Researcher: How does a binder cover exposed hydrophobic side chains while satisfying the charged and polar groups beside them? That is the problem at this site on the cadmium, zinc and cobalt-transporting ATPase.

The target sequence is: MKKKFILEGLDCANCAAKMEKAINELDGVKEATVNFMTTKLVIDGEDEKMPTIIEEAEKIIKKIEPDTTMKKA

The starting minibinder is: SEEELEREVRNLFREMDEAAERYVEAKRKAKQGEGEEEAEEAEKEFNSKAKEFFKLYIKVDAAGSPRLMRMLKRHRRRIRRLVEAN

Predicted complex (target, then binder):
Amino acid sequence: MKKKFILEGLDCANCAAKMEKAINELDGVKEATVNFMTTKLVIDGEDEKMPTIIEEAEKIIKKIEPDTTMKKA
Amino acid sequence: SEEELEREVRNLFREMDEAAERYVEAKRKAKQGEGEEEAEEAEKEFNSKAKEFFKLYIKVDAAGSPRLMRMLKRHRRRIRRLVEAN
């Protein structure tokens, strides 16, 4: 399943690259993309693991950039 | 050089403006039931330019040019307002 989010406050391109890489490494993630221009995050992952993937993705984003908030698109 | 980098930045701004305007217009028509395939193509081109912007942003950041960085940040905000308002 695919889930879409907005990364509010994402203003650091290197941070965006780190977030994308780390989220792609999560168990059950098939593909994750961060569009730095629109601040959209799209996660494609296994249905059963999606709640855990989202929770872990939020932790990753907060660790890399505390001022960035993950919101549902 | 910074002059070459500025030329890249300005060229990309022009291309991004064109892609964003086409995307916004195509989205509006698709909401009216016209040209969904054209909206998908415009989105693909806009996203391709967004990826180029991302790479150039990192390149400018590494070069340490505060002036070019301010130009990039201002342009990003403008494009986001345009695309998000539609």
């Amino acid at each position: 399943m695919k889930k879409k989010f907005i990364l509010e406050g994402l203003d650091c391109a290197n941070c965006a690259a780190k977030m994308e890489k780390a989220i792609n490494e999560l168990d059950g993630v098939k593909e994750a993309t961060v569009n730095f221009m629109t601040t959209k995050l799209v996660i494609d992952g296994e249905d059963e693991k999606m709640p855990t993937i989202i929770e872990e993705a939020e932790k990753i984003i907060k660790k890399i950039e505390p001022d960035t908030t993950m919101k549902k698109a | 050089s910074e002059e070459e980098l500025e030329r890249e930045v300005r060229n990309l701004f022009r291309e991004m403006d064109e892609a964003a305007e086409r995307y916004v217009e195509a989205k509006r028509k698709a909401k009216q039931g016209e040209g969904e395939e054209e909206a998908e193509e415009a989105e693909k081109e806009f996203n391709s330019k967004a990826k180029e912007f991302f790479k150039l942003y990192i390149k400018v950041d590494a070069a340490g040019s505060p002036r070019l960085m301010r130009m990039l940040k201002r342009h990003r905000r403008r494009i986001r307002r345009l695309v998000e308002a539609n």

Modeller: Every structure and outcome here is computed rather than measured. The starting design, our initial working design, has no reliable pose on the target.

Researcher: What does Pro66Lys, in the binder's third helix, do to binding?

Modeller: Nothing notable; predicted binding holds steady. Lysine generally suits a helix better than proline, but the pose remains uncertain, and we keep proline.

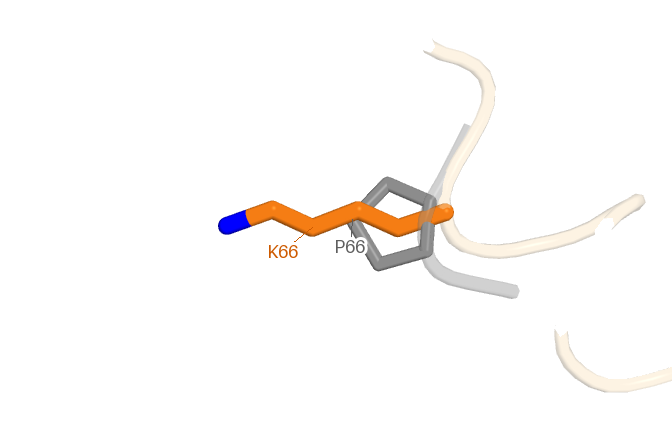
Pro66Lys is shown with the old side chain gray and the new one orange; target residues, blue in close-ups, are too distant to appear. Each close-up shows one of several predicted models, with close polar atoms joined by dashes; some don't hold up in repeat predictions, and the text doesn't count them.

Researcher: Is Arg76Asn, in the same helix, an improvement?

Modeller: No, a predicted regression. A long cationic side chain becomes short and neutral, but neither design has a dependable pose to explain the loss.

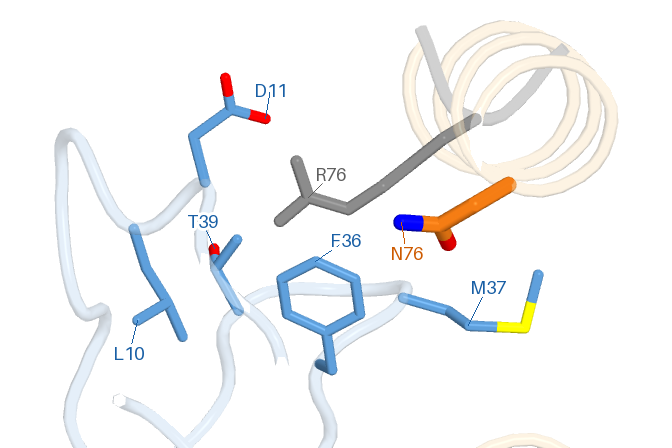
Arg76Asn is shown with target Leu10, Asp11, Phe36 and Met37.

Researcher: Does the variant combining Ile79Thr and Asn86Gln retain less affinity than the working design?

Modeller: No, it is predicted to hold more, and becomes the working design. A credible pose emerges, with Thr79 in the third helix resting against target Met37. Gln86, at the binder's tail, makes no lasting contact. That suggests Thr79 matters more, but the replacements arrive together, so neither can take the credit.

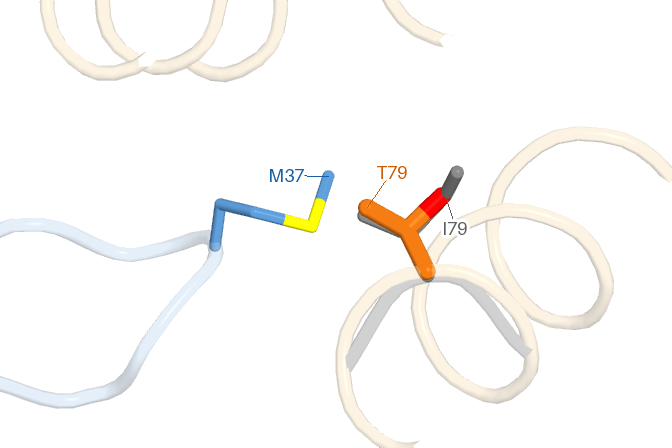
Ile79Thr is shown with target Met37.

Researcher: Do Phe46Val, in the second helix, and Arg76Phe together improve recognition?

Modeller: No, modelled recognition worsens greatly. Beforehand, Phe46 lies against target Met37. Arg76 forms a salt bridge with target Asp11, hydrogen-bonds to the backbone of Leu10 and Phe36, and leans on Phe36 and Met37. Phenylalanine cannot supply those polar bonds and valine has less reach, so either change might explain why the pose becomes uncertain.

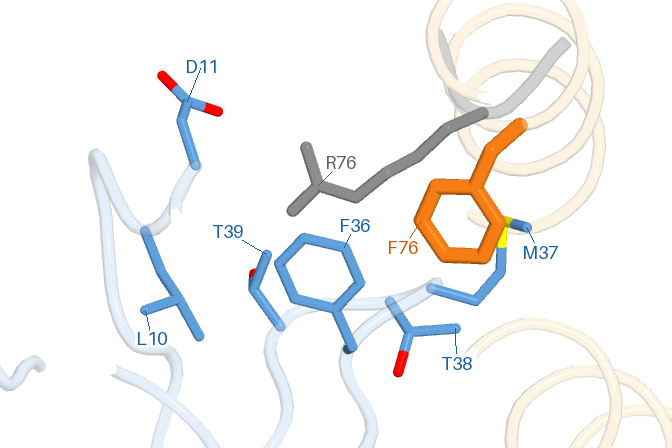
Arg76Phe is overlaid on the earlier pose, with target Leu10, Asp11, Phe36 and Met37.

Researcher: Would Met16Gln, in the first helix, bind less well than the working design?

Modeller: Yes, less well by prediction. Met16 nestles against target Met37, whereas the variant has no settled pose. Glutamine is similar in length but polar, so hydrophobic character probably matters here.

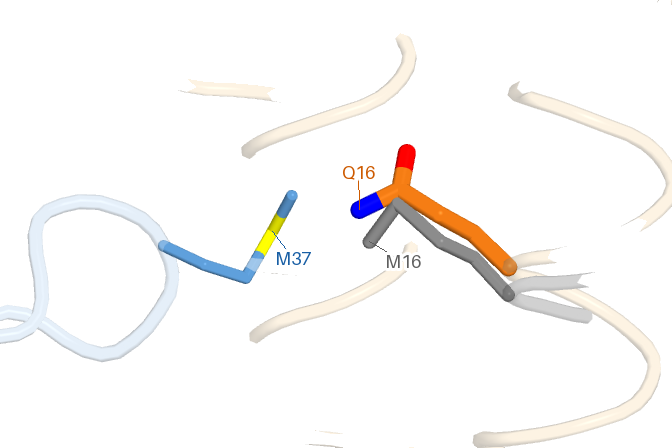
Met16Gln is shown with target Met37.

Researcher: What does Ile58Asn, in the second helix, do to binding?

Modeller: It sharply weakens predicted binding, leaving no reliable pose. Ile58 only grazes target Ala13 and Asn14, so its contacts hardly explain a loss this large.

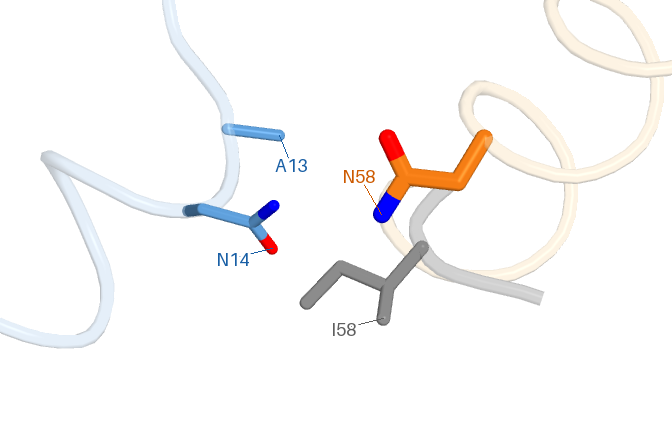
Ile58Asn is shown with target Ala13 and Asn14.

Researcher: Does Arg76Lys represent an improvement?

Modeller: No, a large predicted regression, with the pose unresolved. Lysine keeps the charge that complements target Asp11, but lacks arginine's flat, branched guanidinium group. I infer that reaching both Asp11 and the neighbouring backbone takes that geometry.

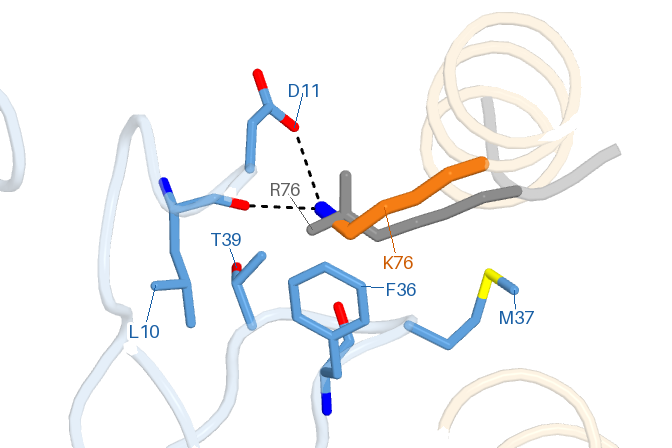
Arg76Lys is shown with target Leu10, Asp11, Phe36 and Met37.

Researcher: Does the Met16Ala variant retain less affinity?

Modeller: Yes, it is expected to retain far less, and has no trustworthy pose. Alanine is nonpolar but probably too short to reach target Met37. Together with glutamine, it suggests a need for both length and hydrophobicity.

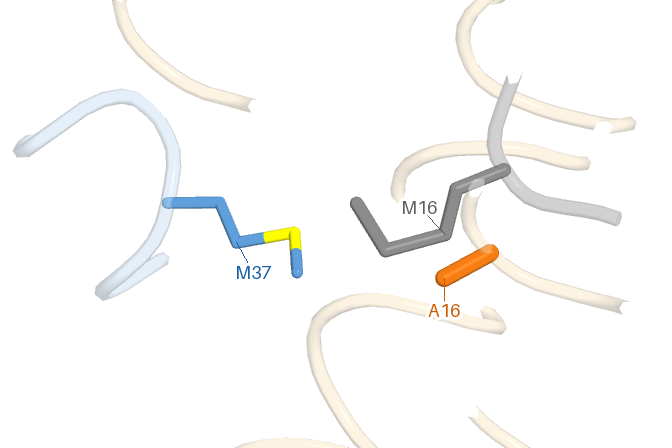
Met16Ala is shown with target Met37.

Researcher: Does Ile58Asp confer improved recognition?

Modeller: No, computed recognition is much worse. Light contact with target Ala13 and Asn14 gives way to an undefined pose. Like asparagine, aspartate is costly to shield from water and a poor helix former; either property could contribute.

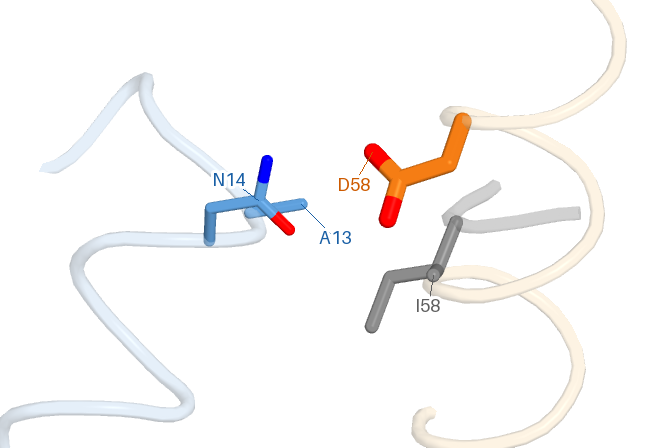
Ile58Asp is shown with target Ala13 and Asn14.

Researcher: Would Arg80Asn, in the third helix, bind less well?

Modeller: Yes, far less well in the prediction, and without a clear pose. Arg80 lies against target Met37, so its long side chain may provide a packing surface that asparagine cannot.

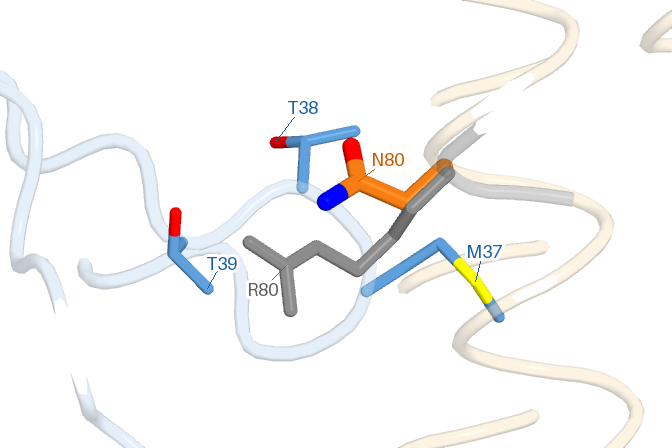
Arg80Asn is shown with target Met37, Thr38 and Thr39.

Researcher: What does Ile58Phe do to binding?

Modeller: It weakens predicted binding, though less than the polar replacements do, and the pose is again uncertain. Hydrophobicity alone seems insufficient: the space beside target Ala13 and Asn14 may suit isoleucine better than a bulky ring.

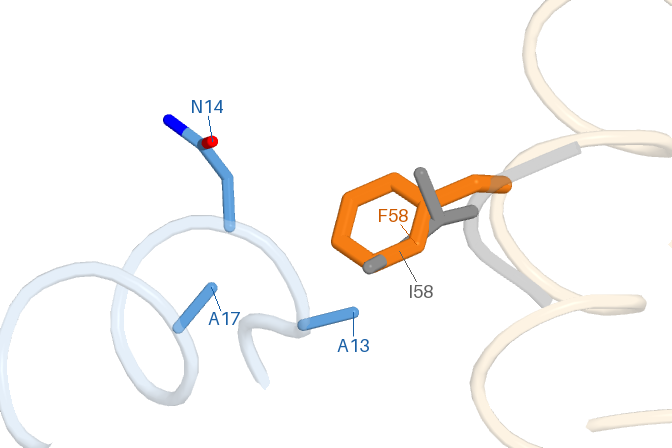
Ile58Phe is shown with target Ala13, Asn14 and Ala17.

Researcher: Is Lys51Arg, in the second helix, an improvement?

Modeller: Yes, a large predicted improvement, and it joins the working design. Lys51 has no persistent partner on the target, whereas Arg51 forms a salt bridge with Glu20 on the target's helix. The charge is unchanged, so arginine's reach and ability to pair with a carboxylate probably make the difference.

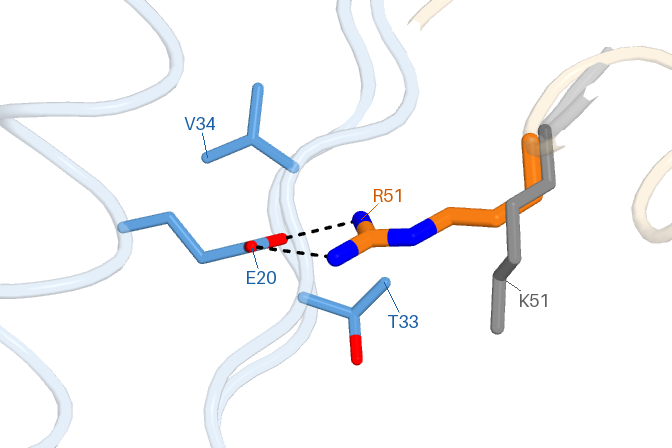
Lys51Arg is shown with target Glu20, Thr33 and Val34.

Researcher: Does Phe54Ala, a turn along that helix, retain less affinity?

Modeller: Yes, far less as modelled. Phe54 spans target Ala13, Ala16, Ala17 and Phe36, while alanine reaches only Phe36. The ring likely fills the space above those small alanines. Binder Asp61 also loses its hydrogen bond to target Asn14, and new contacts, including a salt bridge from binder Glu43 to target Lys40, do not compensate.

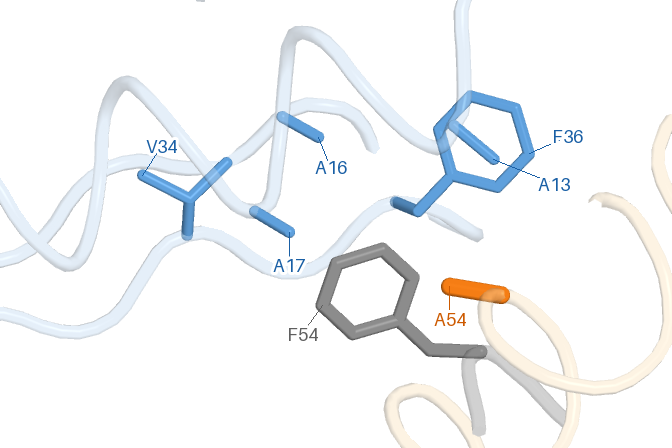
Phe54Ala is shown with target Ala13, Ala16, Ala17 and Phe36.

Researcher: Do Met16Gln and Arg76Val together improve recognition?

Modeller: No, predicted recognition falls steeply. Gln16 merely brushes target Met37. Val76 still touches target Phe36 and Met37, but the salt bridge and backbone hydrogen bonds are gone. Binder Arg80 takes up target Asp11 and the Leu10 backbone while giving up its packing against Met37. Both replacements may contribute to the loss.

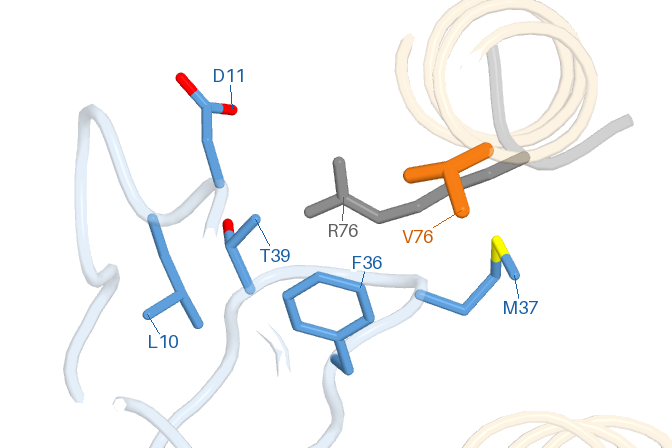
Arg76Val is shown with target Leu10, Asp11, Phe36 and Met37.

Researcher: Would His75Ala, in the third helix, bind less well?

Modeller: Yes, it is expected to bind less well. Neither side chain consistently touches the target, and binder Phe46 even gains contact with target Thr38, so the contacts leave this unexplained.

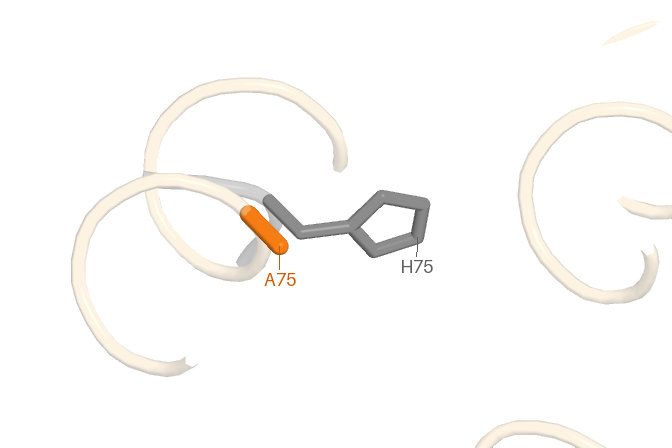
His75Ala is shown with no target residue near enough to draw.

Researcher: What does Glu84Met, near that helix's end, do to binding?

Modeller: It strengthens predicted binding and enters the working design. Glu84 only skims target Thr38, whereas Met84 settles against it, plausibly because a flexible nonpolar chain suits threonine's methyl group. Binder Phe53 also gains contact with target Phe36, while binder Ala50 parts from target Met37.

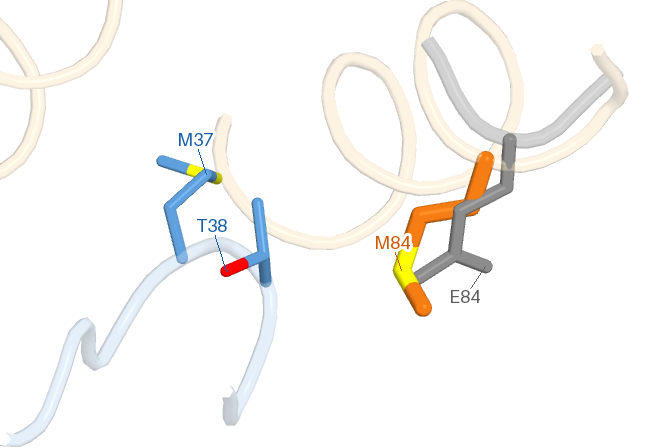
Glu84Met is shown with target Met37 and Thr38.

Researcher: On this working design, does Met16Ala retain less affinity?

Modeller: Yes, computed affinity drops, though less severely than before. A pose survives, but Ala16 no longer holds target Met37. Binder Arg80 also loses its packing and backbone hydrogen bond there, shifting to target Thr38. Met16 may therefore help organize the side chains around Met37.

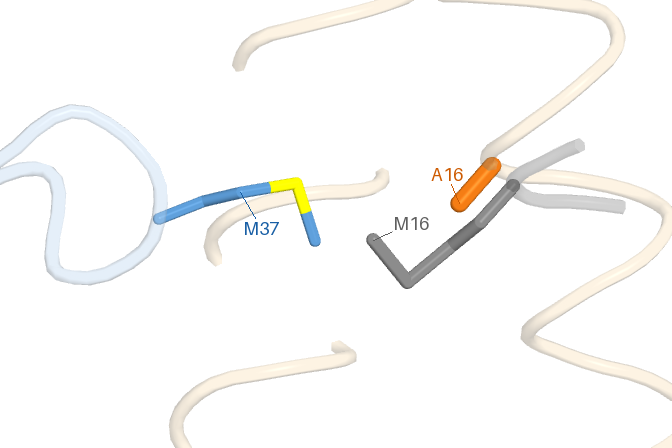
Met16Ala is shown with target Met37.

Researcher: Do Phe54Ala and Tyr57Trp, both in the second helix, improve recognition?

Modeller: No, predicted recognition worsens. Trp57 touches target Ala13 and Phe36 just as tyrosine does, while Ala54 again loses the target helix and binder Asp61 loses target Asn14. A larger ring nearby apparently cannot stand in for Phe54, though tryptophan's own effect is not isolated.

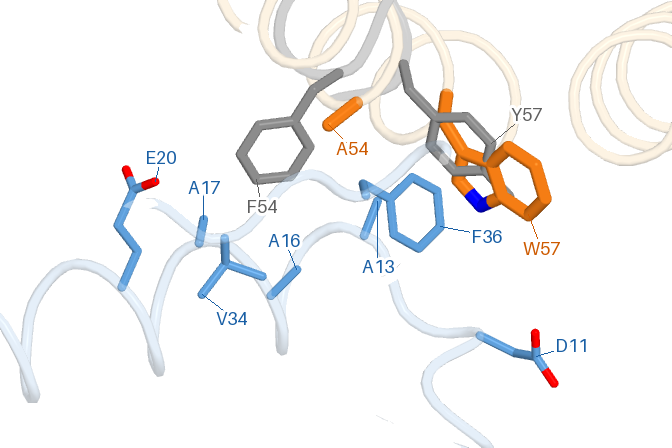
Phe54Ala and Tyr57Trp are shown with target Ala13, Ala16, Ala17 and Phe36.

Researcher: Which design comes out best overall?

Modeller: The one carrying Lys51Arg, Ile79Thr, Glu84Met and Asn86Gln. It has a confidently modelled interface and is predicted to bind far better than the start.

Its sequence is: SEEELEREVRNLFREMDEAAERYVEAKRKAKQGEGEEEAEEAEKEFNSKAREFFKLYIKVDAAGSPRLMRMLKRHRRRTRRLVMAQ

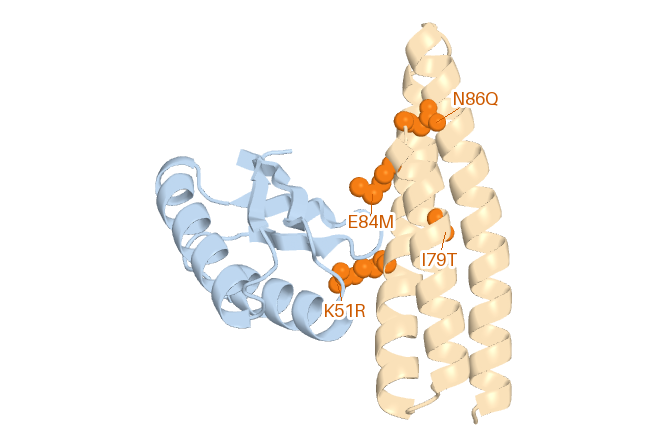
The final complex shows the target in pale blue and the binder in pale orange, with side chains that differ from the start as orange spheres.

Researcher: So what does this target want from a binder?

Modeller: The predictions favor enclosing its hydrophobic loop. Binder Met16, Phe46, Phe53, Arg76, Thr79 and Arg80 surround target Met37, with long side chains preferred at 16 and 80, and Met84 extends the packing to target Thr38. The binder's aromatic Phe53, Phe54 and Tyr57 cover target Phe36, with Phe54 also spanning the target helix's alanines and aliphatic Ile58 meeting Ala13.

Around that core, they favor arginine over lysine at binder position 76, for target Asp11 and the nearby backbone, and at 51, for target Glu20. Binder Asn47 and Asp61 hydrogen-bond to target Asn35 and Asn14 respectively, though no variant tests them. The predictions argue against shrinking Phe54 or Arg80, making position 16 small or polar, putting a polar or aromatic residue at 58, replacing Arg76, or assuming that a residue without target contacts, such as His75, is free to change.